Client: The target is a cupin domain-containing protein from Catenulispora. The site spans several strands and the neighbouring loops and helices.

The target sequence is: MHVFNRSTAQASTTGAVEVVRWEQFQGADQLPFGGMWYSVAPGSSSAKDQHPDVELSLVLGGVAEVEAADGTITAVAAGSGFLLASNESHIVHNSSPDTPVVVFSAYWMPDGDPQNTETRER

The starting antibody Fv is: VH: QVQLVQSGAEVKKPGASVKVSCKGSGYTFTSYAIHWVRQAPGQRLEWIGEIYPGASYIRYNQKFKGRVTLTVDISASTAYMELSSLRSEDTAVYYCARRKGSSYYLDIWGQGTLVTVSS VL: DVVMTQSPLSLPVTPGEPASISCRSSQSVVLRYGVDYINWYLQKPGQSPQLLIYGTFIRYSGVPDRFSGSGSGTDFTLKISRVEAEDVGVYYCMQVGPNLYTFGQGTKVEIK

Backbone model:
């Protein structure tokens, strides 16, 4: 059994975001998906992100305010999750003055039915 | 064990095309992307593109868009890189390397294929 | 475009001594919420590149513990605590971006 412990792991910090990637844990190479924890500091936002992987995110603490490409913001409280489709642009906001947003994410490449923006060249 | 074995060295004239193969063995081919990277004599490594057989996903470095075509033959566990309209500056060693689908590192590299373009 | 700049470009070393290689990106690259992901490769003479460090600090399987990686933002470092003769070659950092993988120009490590 391999235990992944966020509080004692090495994190990467950029601005208001802290990321703990699961690749550092013994046994994580057995996973068919990429895994991470991330946190967004109180009163702060993540950078805009976009990637070809599908991402399932589970909010572990605080309220994630997820902004879509069209500017629509959806609040996702702790105990709930959200699914980001391939290349779905997003920003995670945290409007709380004192509580970090903490999220677990699993991400993987979609099945072989690419969208129009993921084309075979020639 | 886990290997990527590339096709042999090629000598081409300017304007021709070259197709380099990369056969994977010892792992589940469709669980890994295949990247192509080249190194001209005395130069840094330069990323060409990637193809992910399991997802029919292809990306190209814009520098090579229109001249490079990446394909796979899943049944043969083989990836191919075809570079057309060759120029003398395309003389380089061409490498394939694999990346686990949701990781961001190239862990196993092929032995390289020297492509020489000379008039 | 992101430019990766390594320093030094040439690093003569005495076996048993420490070595340090710097890698700087022209801008912080957004990958999975704006965090850094730097890989380090060694290309020994006449060989293809081999992975040493990924995710800025994670040693690849079989890589000796004398190799360590660190850094954040735009500044990253590979350290070799005690250089050995088999460590000679060209070291490359690679920055991972959403649609582009960018290598530094390389640092040639050689025994003086």
């Amino acid at each position: 059994m391999h235990v992944f412990n966020r509080s004692t792991a090495q994190a990467s910090t950029t601005g208001a975001v802290e990321v703990v990637r699961w690749e550092q844990f013994q046994g994580a190479d057995q996973l068919p998906f990429g895994g991470m924890w991330y946190s967004v500091a109180p009163g702060s936002s993540s950078a805009k992100d976009q990637h070809p992987d599908v991402e399932l995110s589970l909010v572990l603490g605080g309220v994630a305010e997820v902004e879509a490409a069209d500017g629509t913001i959806t609040a996702v409280a702790a105990g709930s999750g959200f699914l980001l489709a391939s290349n779905e642009s997003h920003i995670v906001h945290n409007s709380s003055p004192d509580t970090p947003v903490v999220v677990f994410s699993a991400y993987w490449m979609p099945d072989g039915d690419p969208q129009n923006t993921e084309t075979r060249e020639r | 064990q886990v290997q990527l074995v590339q096709s042999g060295a090629e000598v081409k004239k300017p304007g021709a095309s070259v197709k380099v193969s990369c056969k994977g063995s010892g792992y589940t081919f469709t669980s890994y992307a295949i990247h192509w990277v080249r190194q001209a004599p005395g130069q840094r490594l330069e990323w060409i593109g990637e193809i992910y057989p399991g997802a029919s996903y292809i990306r190209y470095n814009q520098k090579f868009k229109g001249r490079v075509t990446l394909t796979v033959d899943i049944s043969a566990s083989t990836a191919y890189m075809e570079l057309s309209s060759l120029r003398s500056e395309d003389t380089a060693v061409y490498y394939c390397a694999r990346r686990k689908g949701s990781s961001y590192y190239l862990d196993i590299w092929g032995q390289g294929t020297l492509v020489t373009v000379s008039s | 475009d992101v430019v990766m700049t390594q320093s030094p470009l040439s690093l003569p070393v005495t076996p048993g001594e420490p070595a340090s290689i710097s890698c700087r990106s022209s801008q912080s690259v957004v990958l999975r919420y704006g965090v850094d992901y730097i890989n380090w490769y060694l290309q020994k003479p006449g060989q293809s590149p081999q992975l040493l460090i990924y995710g800025t600090f994670i040693r690849y399987s079989g890589v000796p513990d004398r190799f360590s990686g660190s850094g954040s933002g735009t500044d990253f470092t590979l350290k070799i605590s005690r250089v050995e003769a088999e460590d000679v070659g060209v070291y490359y950092c690679m920055q991972v971006g959403p649609n582009l993988y960018t290598f530094g120009q390389g640092t040639k490590v050689e025994i003086k």

Consultant: All structures and outcomes here are computed estimates that only experiments could confirm. Numbering runs sequentially along each chain. Binder residues carry VH or VL, and the rest are the target's.

Client: VL F57, in CDR-L2, rests against Q10 and Q24. Does VL F57H strengthen or weaken the complex?

Consultant: It is predicted to weaken it. The histidine hydrogen-bonds to Q10 but loses Q24, and the new bond apparently does not repay the lost packing. The starting design remains our template, the best so far.

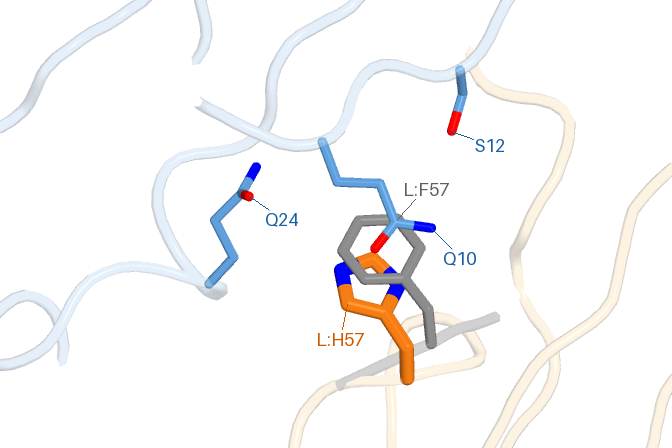
VL F57H with Q10, S12 and Q24, showing the old side chain in gray, the new in orange and target residues in blue. These views use one predicted model apiece and draw its polar contacts as dashes; the text counts only contacts that most of the models share.

Client: VH A33, in CDR-H1, has no stable contact. Where does the VH A33F variant land relative to the template?

Consultant: Above it in the predictions, so it becomes the template. The ring reaches M109, and covering that hydrophobic side chain probably outweighs VL R32's lost packing against D53.

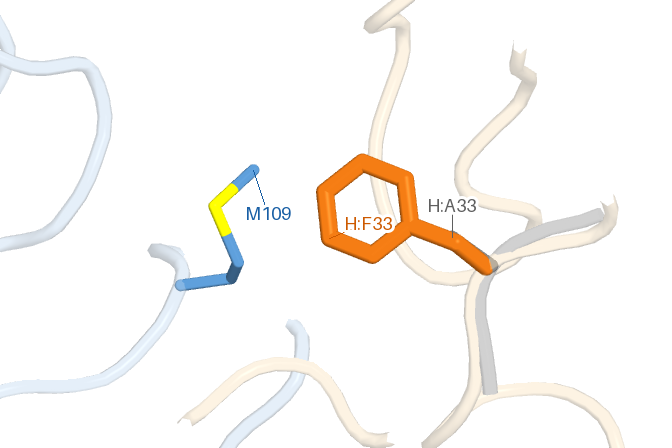
VH A33F beside M109.

Client: In CDR-L1, VL Y33 nestles among M36, Y38, S46, D49 and H90, hydrogen-bonding to the last, while VL D36 grazes S12. With VL Y33M and VL D36S, would binding suffer?

Consultant: Yes, predicted binding suffers. Methionine keeps M36, Y38 and D49 and adds V92, but gives up S46 and H90. The serine holds nothing steadily, and VL Y37 loses E23. The missing ring and hydroxyl may matter, though neither mutation is isolated.

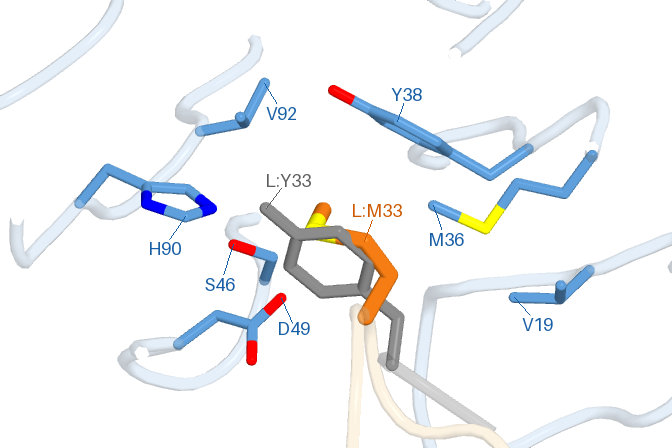
VL Y33M among M36, Y38, D49, H90 and V92.

Client: VH T28, in CDR-H1, has no lasting contact, and VL D36 again skims S12. True or false: VH T28W with VL D36R would boost affinity.

Consultant: False; computed affinity falls sharply. Tryptophan only brushes E121, and arginine finds no steady partner. VH Y57 slips off M109 and VL Y37 loses its bond to E23, so the harm may be indirect.

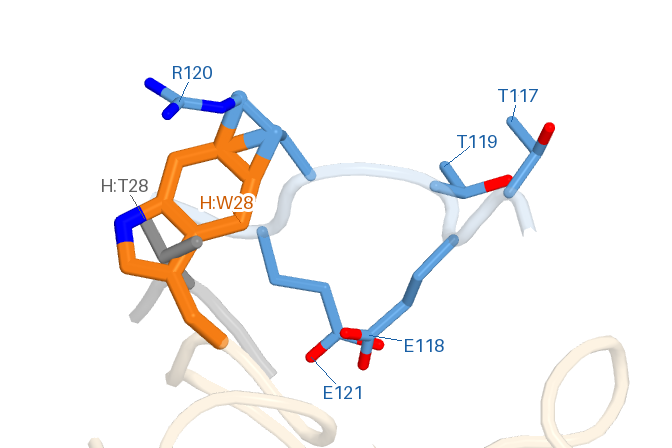
VH T28W near target residues T117 to E121.

Client: VL Y37, in CDR-L1, lies against R21 and E23 and hydrogen-bonds to E23. Does VL Y37N strengthen or weaken the complex?

Consultant: It weakens the modelled complex. Asparagine bonds to R21, but the E23 contact goes and the binder shifts. It is probably too short to span both.

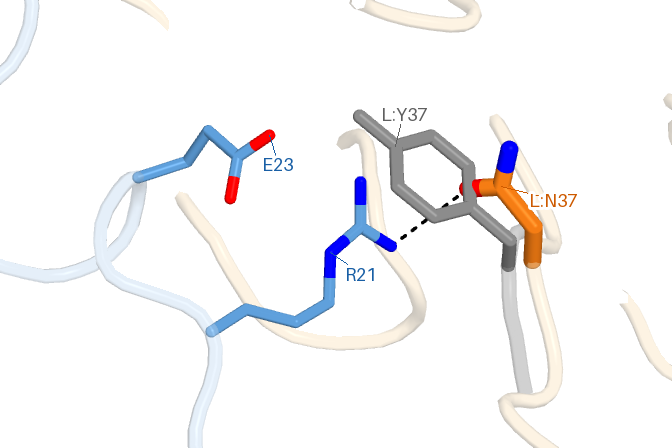
VL Y37N with R21 and E23.

Client: VH Y57, in CDR-H2, covers P52 and M109. Where does VH Y57N land when paired with VL D36P, at the position near S12?

Consultant: Below the template, by prediction. The proline's backbone bonds to R21 and VL Y33 gains a bond to Y38, but asparagine hardly reaches M109. Lost aromatic packing is a plausible cause, although the proline may contribute.

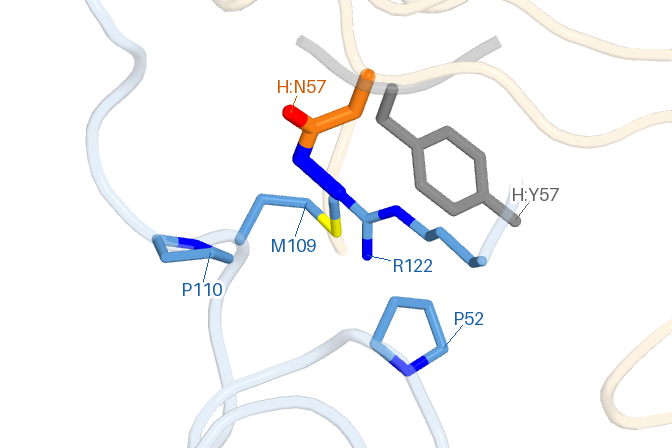
VH Y57N near P52, M109 and P110.

Client: VL I58, in CDR-L2, sits against E23 and Q24. If VL I58K were made, would binding suffer?

Consultant: Yes, it is expected to suffer badly. Lysine keeps Q24 but forms no salt bridge with E23, and VL F57 loses Q24. This spot seems to need compact packing more than an opposite charge.

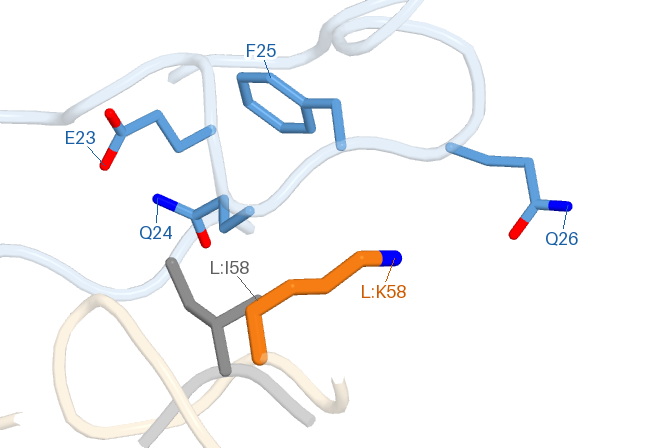
VL I58K beside E23 and Q24.

Client: VH Y104, in CDR-H3, lightly touches E23 and D53, and VL Y37 spans R21 and E23. True or false: VH Y104I with VL Y37K would boost affinity.

Consultant: False; predicted affinity drops steeply. Isoleucine makes no stable contact, the binder shifts, and both the lysine and VL R32 end up near the positive R21. Repulsion is a likely contributor, though the two mutations cannot be separated.

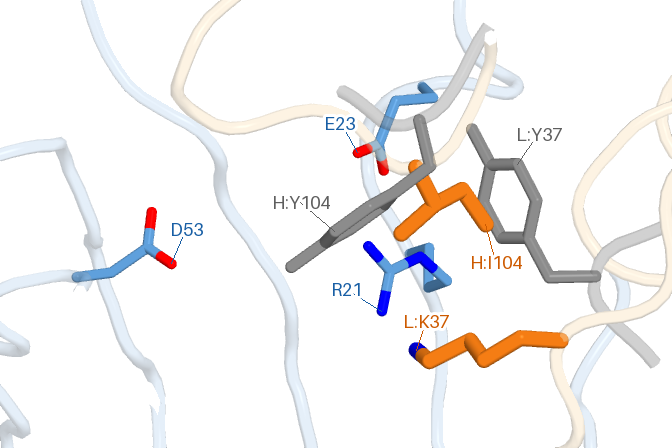
VL Y37K and VH Y104I with R21, E23 and D53.

Client: VH K100, in CDR-H3, bonds to the backbone of D29 and L31, while VL Y33 fills its niche by M36 and H90. Do VH K100H and VL Y33P strengthen or weaken the complex?

Consultant: They are predicted to weaken it greatly. No reliable binding arrangement emerges, so there are no new contacts to interpret. In general, histidine lacks lysine's reach and proline constrains a loop, so both anchors may be lost.

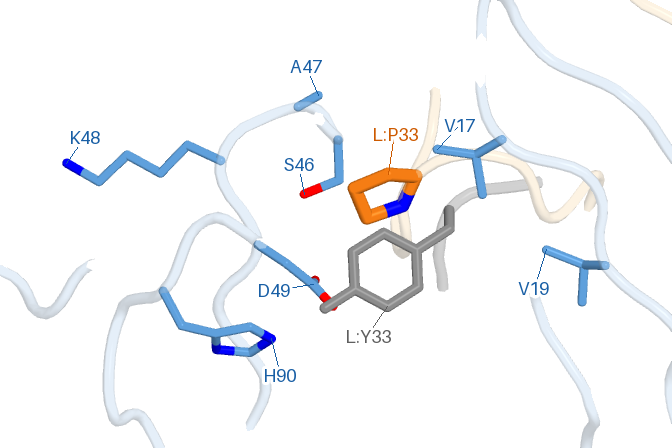
VL Y33P with V17, S46, D49 and H90.

Client: VH A55, in CDR-H2, grazes P110 and D111, and VH S102, in CDR-H3, leans on the target's F33. Where does the variant with VH A55S and VH S102G land?

Consultant: Above the template in the predictions, and both mutations carry forward. The new serine skims M109, P110 and D113, and the glycine brushes E23, G34, D53 and Y107. Such faint contacts do not explain the gain, though glycine might let the loop settle more easily.

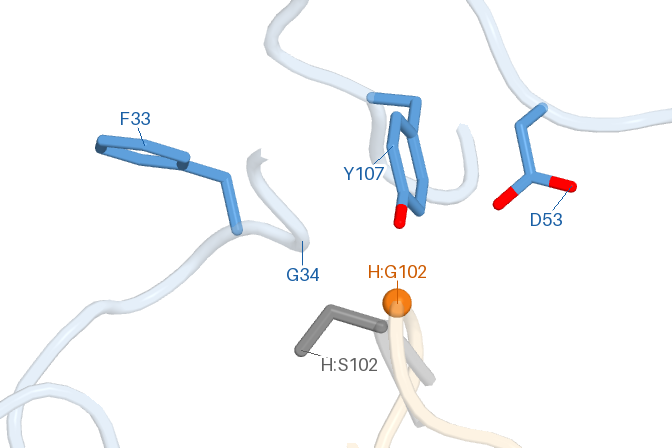
VH S102G with the target's F33, G34, D53 and Y107.

Client: VH Y52, in CDR-H2, presses on M109, and framework residue VL Y54 on E23. With VH Y52D and VL Y54R, would binding suffer?

Consultant: Yes, modelled binding suffers severely. Arginine forms a salt bridge with E23, but aspartate scarcely meets M109. Hydrogen bonds from VH G54 to G112 and VH S103 to E23 also vanish. The new charge pair apparently cannot offset these losses.

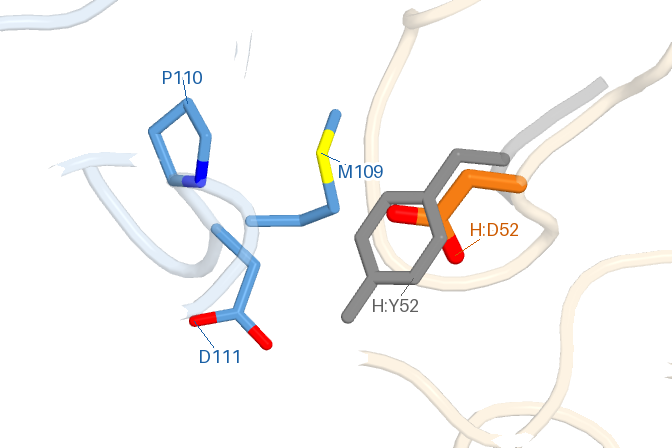
VH Y52D near M109, P110 and D111.

Client: The template still has VL Y37 against R21 and E23. True or false: VL Y37D would boost affinity.

Consultant: False; expected affinity goes far down. Aspartate pairs with R21 but abandons E23, and the bonds from VL L31 to R21 and VH S103 to E23 disappear. Despite new contacts nearby, a short acid seems a poor substitute for a ring serving both neighbours.

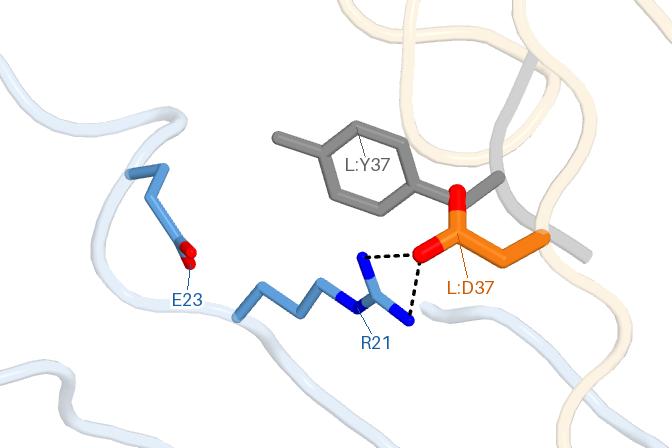
VL Y37D with R21 and E23.

Client: VH Y57 now contacts P52, M109 and T119. Does VH Y57R strengthen or weaken the complex?

Consultant: It greatly weakens the predicted complex. Arginine keeps M109 and bonds to the backbone of P110, but loses P52 and T119, and VH G54 lets go of G112. The flat ring probably fits this surface better and helps position its loop.

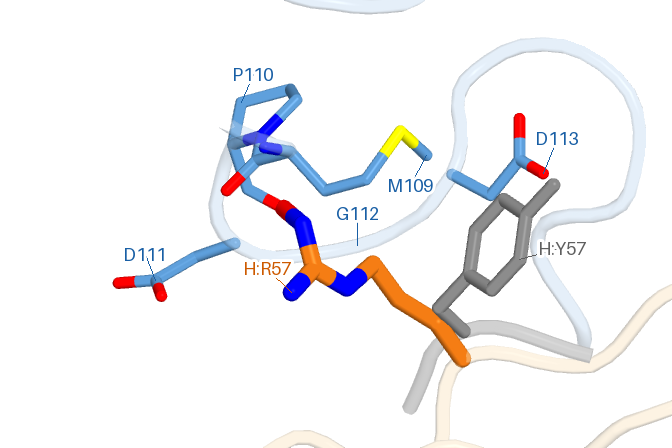
VH Y57R near target residues M109 to D113, with the old binder overlaid on the new pose.

Client: In CDR-H3, VH G101 has no steady partner, and VH S103 hydrogen-bonds to E23. Where does the variant with VH G101Q and VH S103R land?

Consultant: Above the template, as computed, so both are kept. Glutamine lies against W108 and M109 and bonds to the backbone of P32 and M109. Arginine rests on E23 and bonds to the target backbone at A28, L31 and F33. Longer polar side chains seem to reach otherwise unused backbone groups, though neither earns the credit alone.

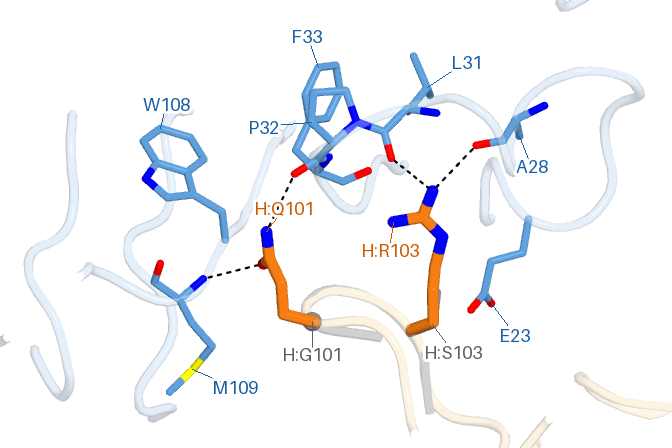
VH G101Q and VH S103R with the target's E23, A28, L31, P32, F33, W108 and M109.

Client: Which design is best overall?

Consultant: The one carrying VH A33F, VH A55S, VH G101Q, VH S102G and VH S103R, with VL unchanged. It is predicted to bind far better than the start, with a confidently modelled interface.

Its sequence is: VH: QVQLVQSGAEVKKPGASVKVSCKGSGYTFTSYFIHWVRQAPGQRLEWIGEIYPGSSYIRYNQKFKGRVTLTVDISASTAYMELSSLRSEDTAVYYCARRKQGRYYLDIWGQGTLVTVSS VL: DVVMTQSPLSLPVTPGEPASISCRSSQSVVLRYGVDYINWYLQKPGQSPQLLIYGTFIRYSGVPDRFSGSGSGTDFTLKISRVEAEDVGVYYCMQVGPNLYTFGQGTKVEIK

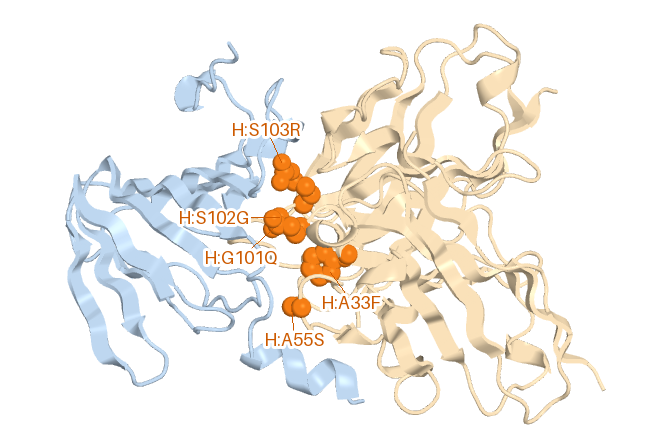
The final complex, with the target pale blue, the binder pale orange and the changed side chains as orange spheres.

Client: So what does this target want from a binder?

Consultant: The predictions favor aromatic rings around M109, supplied by VH F33, VH Y52 and VH Y57. In CDR-H3, they favor long hydrogen-bond donors that reach the target backbone, namely VH K100, VH Q101 and VH R103, alongside a small VH G102.

On VL, they favor keeping VL Y33 in its niche by H90, VL Y37 across R21 and E23, and hydrophobic VL F57 and VL I58 against Q24. VL R32 forms salt bridges with D53 and E55, though no variant tests it.

They disfavor trading those packed rings or the isoleucine for charged or short polar side chains, even when the swap brings a new hydrogen bond or salt bridge.